Nanobody design against an actinomycete MerR family regulator

The target is a MerR family transcriptional regulator from Actinomycetes, and its sequence may cover just one domain.

Target sequence: MTAHELTIGEVADRFGLPTHVLRHWEAEGLLRPDRTASTHRRYGTDDLYRIASILNAKEAGLSLPDIRALLTATDPVSRKEVLARQRRLLAERLARTTAALRLVEGAIECTHEDITTCPNYRARVDLRLRESAHVTG

Starting nanobody: EVQLVESGGGLVQPGGSLRLSCAASGYRTRKSTVGWYRQAPGKGREFVAAINFNDKIKYADSVKGRFTISRDNSKNTVYLQMNSLRAEDTAVYYCAAFFFDALLLDYWGQGTQVTVSS

This is the structural model for those sequences.
Amino acid sequence: MTAHELTIGEVADRFGLPTHVLRHWEAEGLLRPDRTASTHRRYGTDDLYRIASILNAKEAGLSLPDIRALLTATDPVSRKEVLARQRRLLAERLARTTAALRLVEGAIECTHEDITTCPNYRARVDLRLRESAHVTG
Amino acid sequence: EVQLVESGGGLVQPGGSLRLSCAASGYRTRKSTVGWYRQAPGKGREFVAAINFNDKIKYADSVKGRFTISRDNSKNTVYLQMNSLRAEDTAVYYCAAFFFDALLLDYWGQGTQVTVSS
């Protein structure tokens, strides 16, 4: 009962993925399902865990080559280096997104009819102009 | 629970051979990277050999040609055949399994002593 293996179609349905994505991941070396004597793919519990982990890694912005590197690494230091690089990229994106959110929030909260006269908007424009002068200077 | 148990260590003369075993429970070794690492007294732990879930094998330069890693899926065991042993191969040998996930879980055995002395 508990050792039930799934077909590619059952796995695709379970994860909301097209079957060609699962075949692509196998071709890229991310999956290695067992095969029946008739060469049909069979996915066990370890394969389902792997698929879920790939999806989580993709949501975190890791490329398929990065995911392959994590799967095949031979030491814990090299694995953590891949993740540390991604952590830095995500932190930079978070900072940019946070700044953009503050700009939008200021615009929404402004009581002026013309947003370009709002102090928060003007301050953001002035800051950007000062930053561009340092880059060119 | 994932457990790795090493065996097969011992005392051997230079030029001799030993076969180490890493018996795994709680997961299938064909689904992870499993490797051998060693630590000599007063030194850091160093890579020896690994086999990944695609059966691709990597060796440290210092053991290439002398050591062979293999996996027996029916016994859920990874082996390290060590031939032409040298005094500098003396160390505690550890088996480790590296799992892919957001936590990068890794499991280590308790180690088995290999001593090469003339």
């Amino acid at each position: 009962m508990t050792a039930h293996e799934l077909t590619i179609g059952e796995v695709a349905d379970r994860f909301g993925l097209p079957t060609h994505v699962l075949r692509h991941w196998e071709a890229e070396g991310l999956l290695r399902p067992d095969r029946t004597a008739s060469t049909h793919r069979r996915y066990g519990t370890d394969d389902l865990y792997r698929i879920a982990s790939i999806l989580n890694a993709k949501e975190a912005g890791l490329s398929l080559p990065d995911i392959r590197a994590l799967l095949t690494a031979t030491d814990p230091v090299s694995r953590k280096e891949v993740l540390a690089r991604q952590r830095r990229l995500l932190a930079e994106r978070l900072a940019r997104t946070t700044a953009a959110l503050r700009l939008v929030e200021g615009a929404i909260e402004c009581t002026h009819e013309d947003i370009t006269t709002c102090p928060n908007y003007r301050a953001r424009v002035d800051l950007r102009l000062r930053e561009s002068a340092h880059v060119t200077g | 629970e994932v457990q790795l148990v090493e065996s097969g260590g011992g005392l051997v003369q230079p030029g001799g051979s030993l076969r180490l075993s890493c018996a795994a429970s709680g997961y299938r070794t064909r689904k992870s990277t499993v490797g051998w690492y060693r630590q000599a007294p007063g030194k850091g732990r160093e890579f020896v050999a690994a086999i990944n879930f695609n059966d691709k094998i990597k060796y440290a330069d210092s053991v290439k040609g002398r050591f062979t890693i293999s996996r027996d899926n029916s016994k859920n065991t990874v082996y390290l055949q060590m031939n032409s042993l040298r005094a500098e191969d003396t160390a505690v040998y550890y088996c480790a399994a590296f799992f892919f996930d957001a936590l990068l879980l890794d499991y280590w055995g308790q180690g088995t002593q290999v001593t090469v002395s003339s």

The site on the target includes G29–D34, helical residues within D46–A57 and I67–T72, the A73–D75 loop, and helical P76, R79 and L83. Numbering is sequential along each chain, with no antibody scheme, and all substitutions are in the binder. Every structure and outcome here is a computational prediction, not an assay result.

Round 1 makes N54→L in CDR2, where asparagine hydrogen-bonds to the backbone of target G29. The substitution boosts predicted affinity, and the variant becomes the parent, the best design so far and the base for further changes. Leucine rests against target G29 and R32, suggesting that nonpolar contact is worth more here than the hydrogen bond.

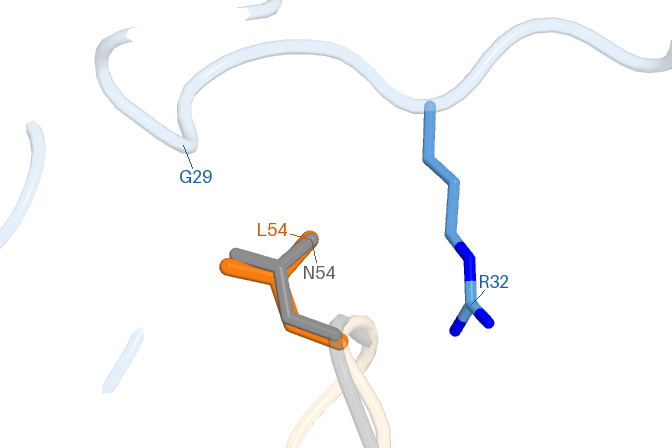
N54→L beside target G29 and R32, with the old side chain gray, the new one orange and target residues blue. Dashes in these pictures mark polar contacts in a single prediction; the text goes by what most predictions agree on, which may be fewer bonds.

Round 2 tries R30→F + N52→L + F53→N. R30 forms a salt bridge with target D34, N52 touches target T72, and F53 lies against target L30, R32 and L71. Under these substitutions, predicted affinity falls sharply, and the parent stays. The variant cannot be placed reliably, so contacts offer no explanation.

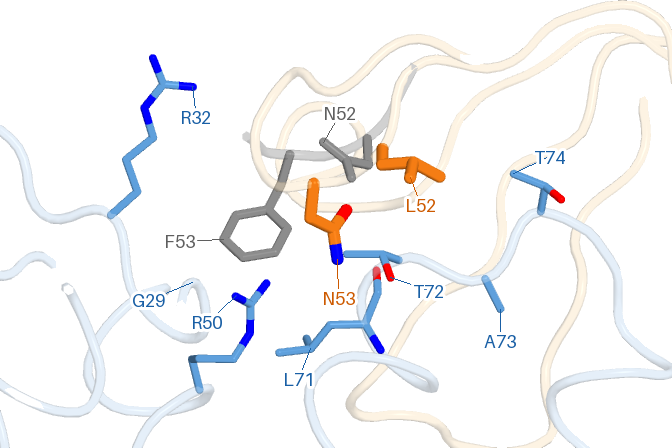
F53→N and N52→L overlaid on the parent's pose, near target G29, R32, L71 and T72.

Round 3 makes A50→I in CDR2, where alanine touches target T74. Relative to the parent, modelled binding deteriorates. Isoleucine still meets T74, but binder T33 and F98 lose it, and binder N52 loses target T72. The extra bulk may hold this stretch of the target away.

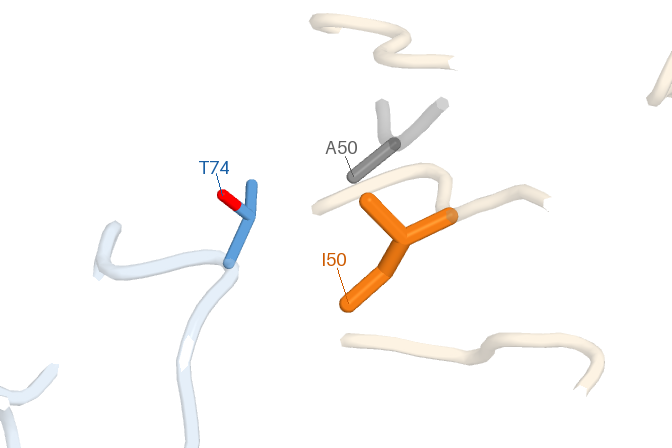
A50→I beside target T74.

Round 4 tests L54→I at the leucine resting on target G29 and R32. The substitution compromises predicted affinity, so leucine stays. Isoleucine only grazes both residues, probably because branching closer to the backbone fits this surface less well.

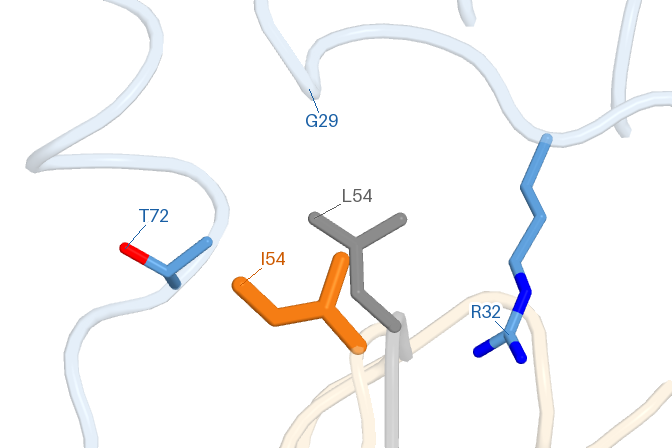
L54→I with target G29, R32 and T72.

Round 5 combines D55→G + F98→S + F100→Q. D55 pairs with target R32. In CDR3, F98 covers target T74–P76 and R79, while F100 occupies a largely hydrophobic patch of target S53, I54, I67, L70 and L71. Under this set, predicted affinity goes down. The binder shifts: G55 has no lasting contact, S98 hydrogen-bonds to target R79, and Q100 meets target Y49 and S53. Losing nonpolar contact or the salt bridge could be responsible.

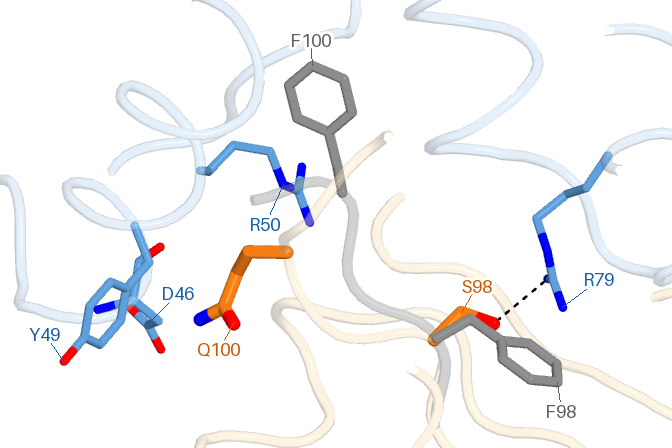
F100→Q and F98→S near target Y49, R50 and R79, with the parent overlaid on the new pose.

Round 6 makes F99→Y in CDR3, whose backbone at this position hydrogen-bonds to target R79. Modelled binding persists essentially unchanged, and the parent is retained. Tyrosine keeps the same bond, and its hydroxyl appears to add nothing.

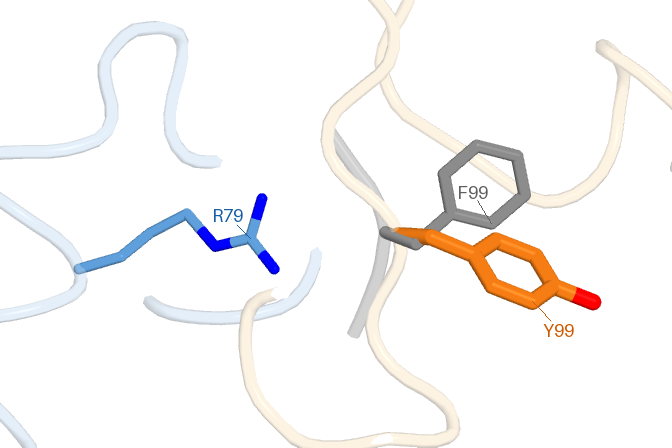
F99→Y beside target R79.

Round 7 tries A50→H, again at the alanine against target T74. The substitution compromises predicted affinity. Histidine keeps that contact, but binder N52 loses target T72 and binder F98 loses target D75. Two chemically different, larger residues have now fared worse, which suggests limited room.

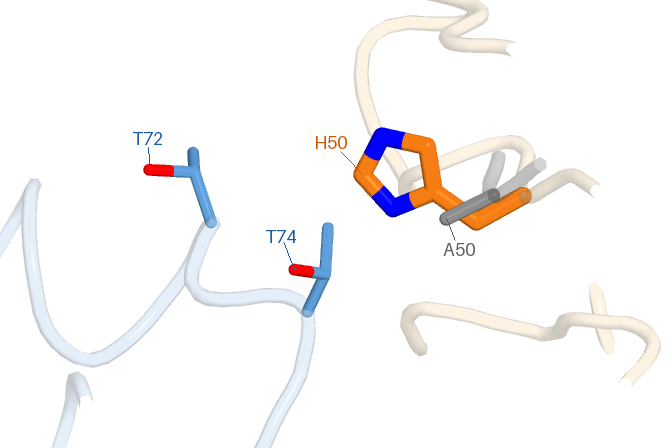
A50→H with target T72 and T74.

Round 8 combines F53→Q + F99→W + F100→N. F53 contacts target L30, R32 and L71, the F99 backbone bonds to target R79, and F100 fills the hydrophobic patch. Under these changes, expected affinity goes down. Q53 hydrogen-bonds to the backbone of target G29 and L71, W99 reaches target D46, and N100 only brushes target Y49 and S53. The new polar contacts probably fail to repay the lost hydrophobic ones.

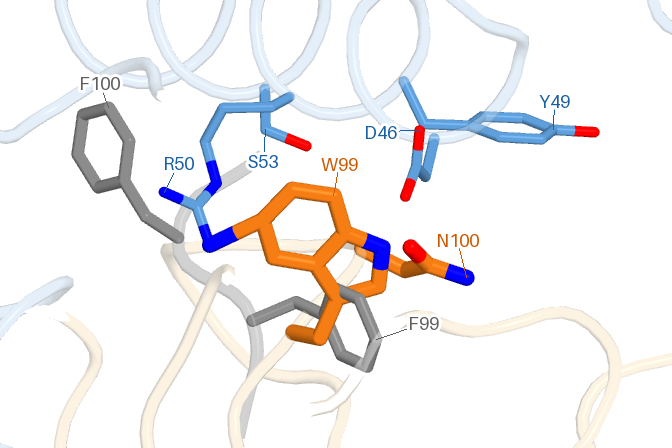
F100→N and F99→W near target D46, Y49 and S53, with the parent overlaid on the new pose.

Round 9 tests F99→L, returning to the residue whose backbone bonds to target R79. Modelled binding improves, and this becomes the parent. The bond survives, and binder F100 gains contact with target R50. A smaller side chain may let CDR3 settle better, though the contacts reveal little.

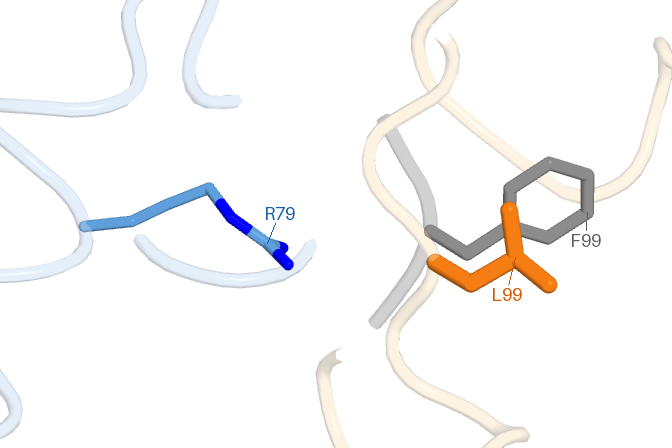
F99→L beside target R79.

Round 10 tries F100→L + D101→I + L104→V. F100 covers the patch and target R50, D101 forms a salt bridge with that arginine, and L104 contacts target L70, R79 and L83. The combination compromises predicted affinity. L100 and I101 merely skim the target, and V104 has no stable partner. Hydrophobicity alone seems insufficient without suitable reach and shape, and the lost salt bridge may also count.

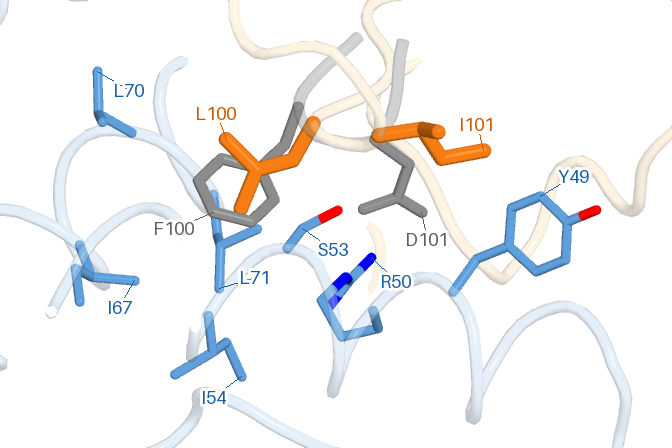
F100→L and D101→I with target R50, S53, I54, I67, L70 and L71.

Round 11 combines L54→E + F98→D + D106→L. L54 lies on target G29 and R32, F98 covers target T74–P76 and R79, and D106 pairs with the same R79. Under this set, predicted affinity drops steeply. In a shifted pose, E54 and D98 form salt bridges with target R68 and R79 respectively, while L106 finds no regular contact. The new charge pairs apparently cannot replace the close fit.

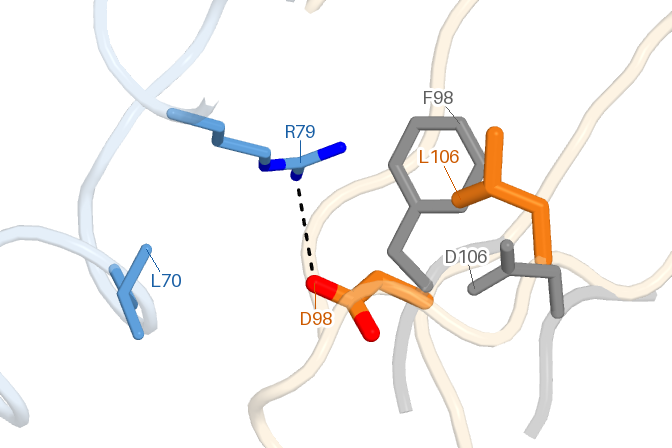
F98→D and D106→L near target L70 and R79, with the parent overlaid on the new pose.

Round 12 makes R30→N + K58→L + D106→V. R30 has no consistent partner in this parent, K58 grazes target T74, and D106 pairs with target R79. Relative to the parent, modelled binding deteriorates greatly. No trustworthy pose emerges, and the old contacts do not explain so large a loss.

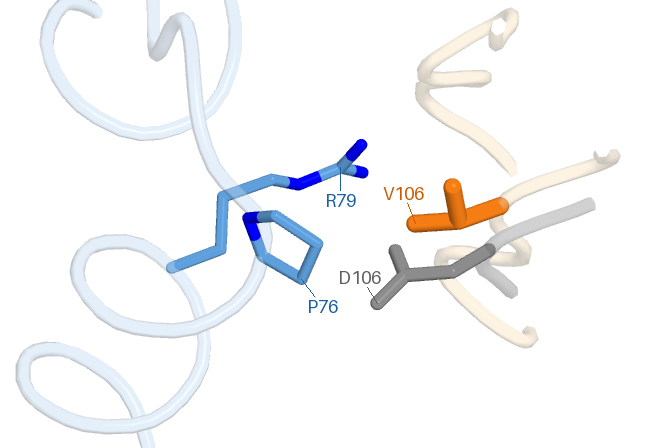
D106→V with target P76 and R79.

Round 13 tries T33→N + K56→E + D106→F. T33 in CDR1 hydrogen-bonds to the backbone of target L71, K56 in CDR2 has no lasting contact, and D106 pairs with target R79. The combination boosts predicted affinity and becomes the parent. N33 bonds to the backbone of target L71, T72 and A73, E56 forms a salt bridge with target R68, and F106 leans on target P76. Any of these could explain the gain, which comes even though binder F100 loses target I54.

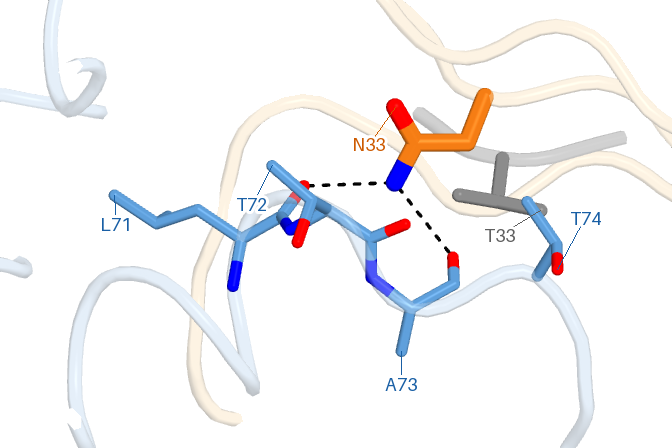
T33→N with target L71, T72, A73 and T74.

Round 14 combines N33→S + L54→I + D55→S. N33 bonds to the backbone of target L71–A73, L54 touches target G29 and R32, and D55 pairs with that arginine. Under these substitutions, expected affinity goes far down. S33 loses target T72, I54 moves onto it from target G29 and R32, and S55 cannot form the salt bridge. These losses plausibly add up, and L54→I was already unfavorable alone.

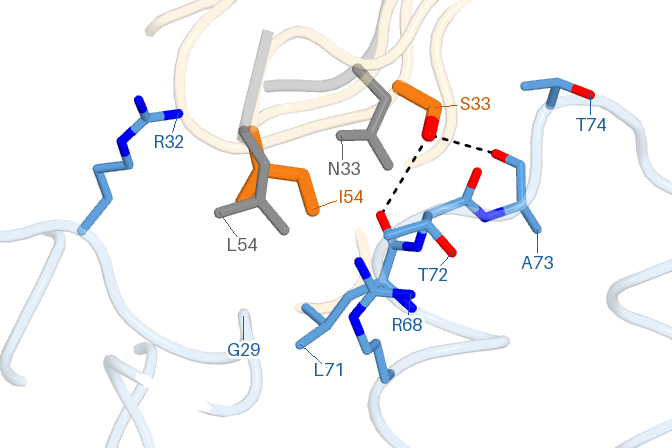
N33→S and L54→I with target G29, R32 and L71–T74.

Round 15 makes F100→Y + A102→V + L104→G. In this parent F100 rests only on target R50, A102 has no stable contact, and L104 brushes target R79. Modelled binding improves, and all three are kept. Y100 lies against target D46, Y49 and R50, V102 covers target S53, I54, A57, I67, L70 and L71, and the G104 backbone bonds to target R79. Refilling the hydrophobic patch is a likely contributor, although no substitution is tested alone.

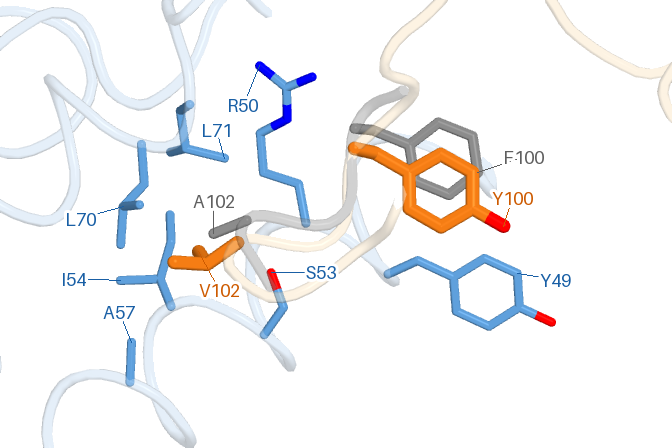
A102→V and F100→Y with target Y49, R50, S53, I54, A57, L70 and L71.

The round 15 design is the best overall, with a confidently modelled interface and far better predicted binding than the start. It carries T33→N + N54→L + K56→E + F99→L + F100→Y + A102→V + L104→G + D106→F.

Final nanobody: EVQLVESGGGLVQPGGSLRLSCAASGYRTRKSNVGWYRQAPGKGREFVAAINFLDEIKYADSVKGRFTISRDNSKNTVYLQMNSLRAEDTAVYYCAAFLYDVLGLFYWGQGTQVTVSS

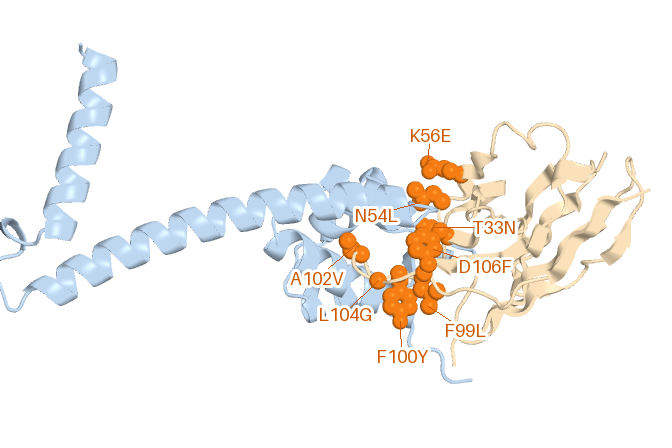
The final complex, with the target pale blue, the binder pale orange and side chains that differ from the start as orange spheres.

The predictions favor a binder that places a nonpolar CDR3 side chain on target I54, I67, L70 and L71, as F100 does initially and V102 does finally. Aromatic residues flank it, with Y100 against target Y49 and R50, and F98 and F106 around target R79. Single substitutions support leucine at binder positions 54 and 99 and a small residue at 50. Evidence from combinations, which is less direct, favors binder F53 against target L30–R32 and L71, N33 bonding to the target's L71–A73 backbone, and acidic D55 and E56 facing target R32 and R68.

The predictions disfavor bulk at binder position 50 and isoleucine at 54. They also disfavor every tested combination that puts a polar residue in place of binder F53, F98 or F100 without keeping an aromatic ring, even when new hydrogen bonds or salt bridges form.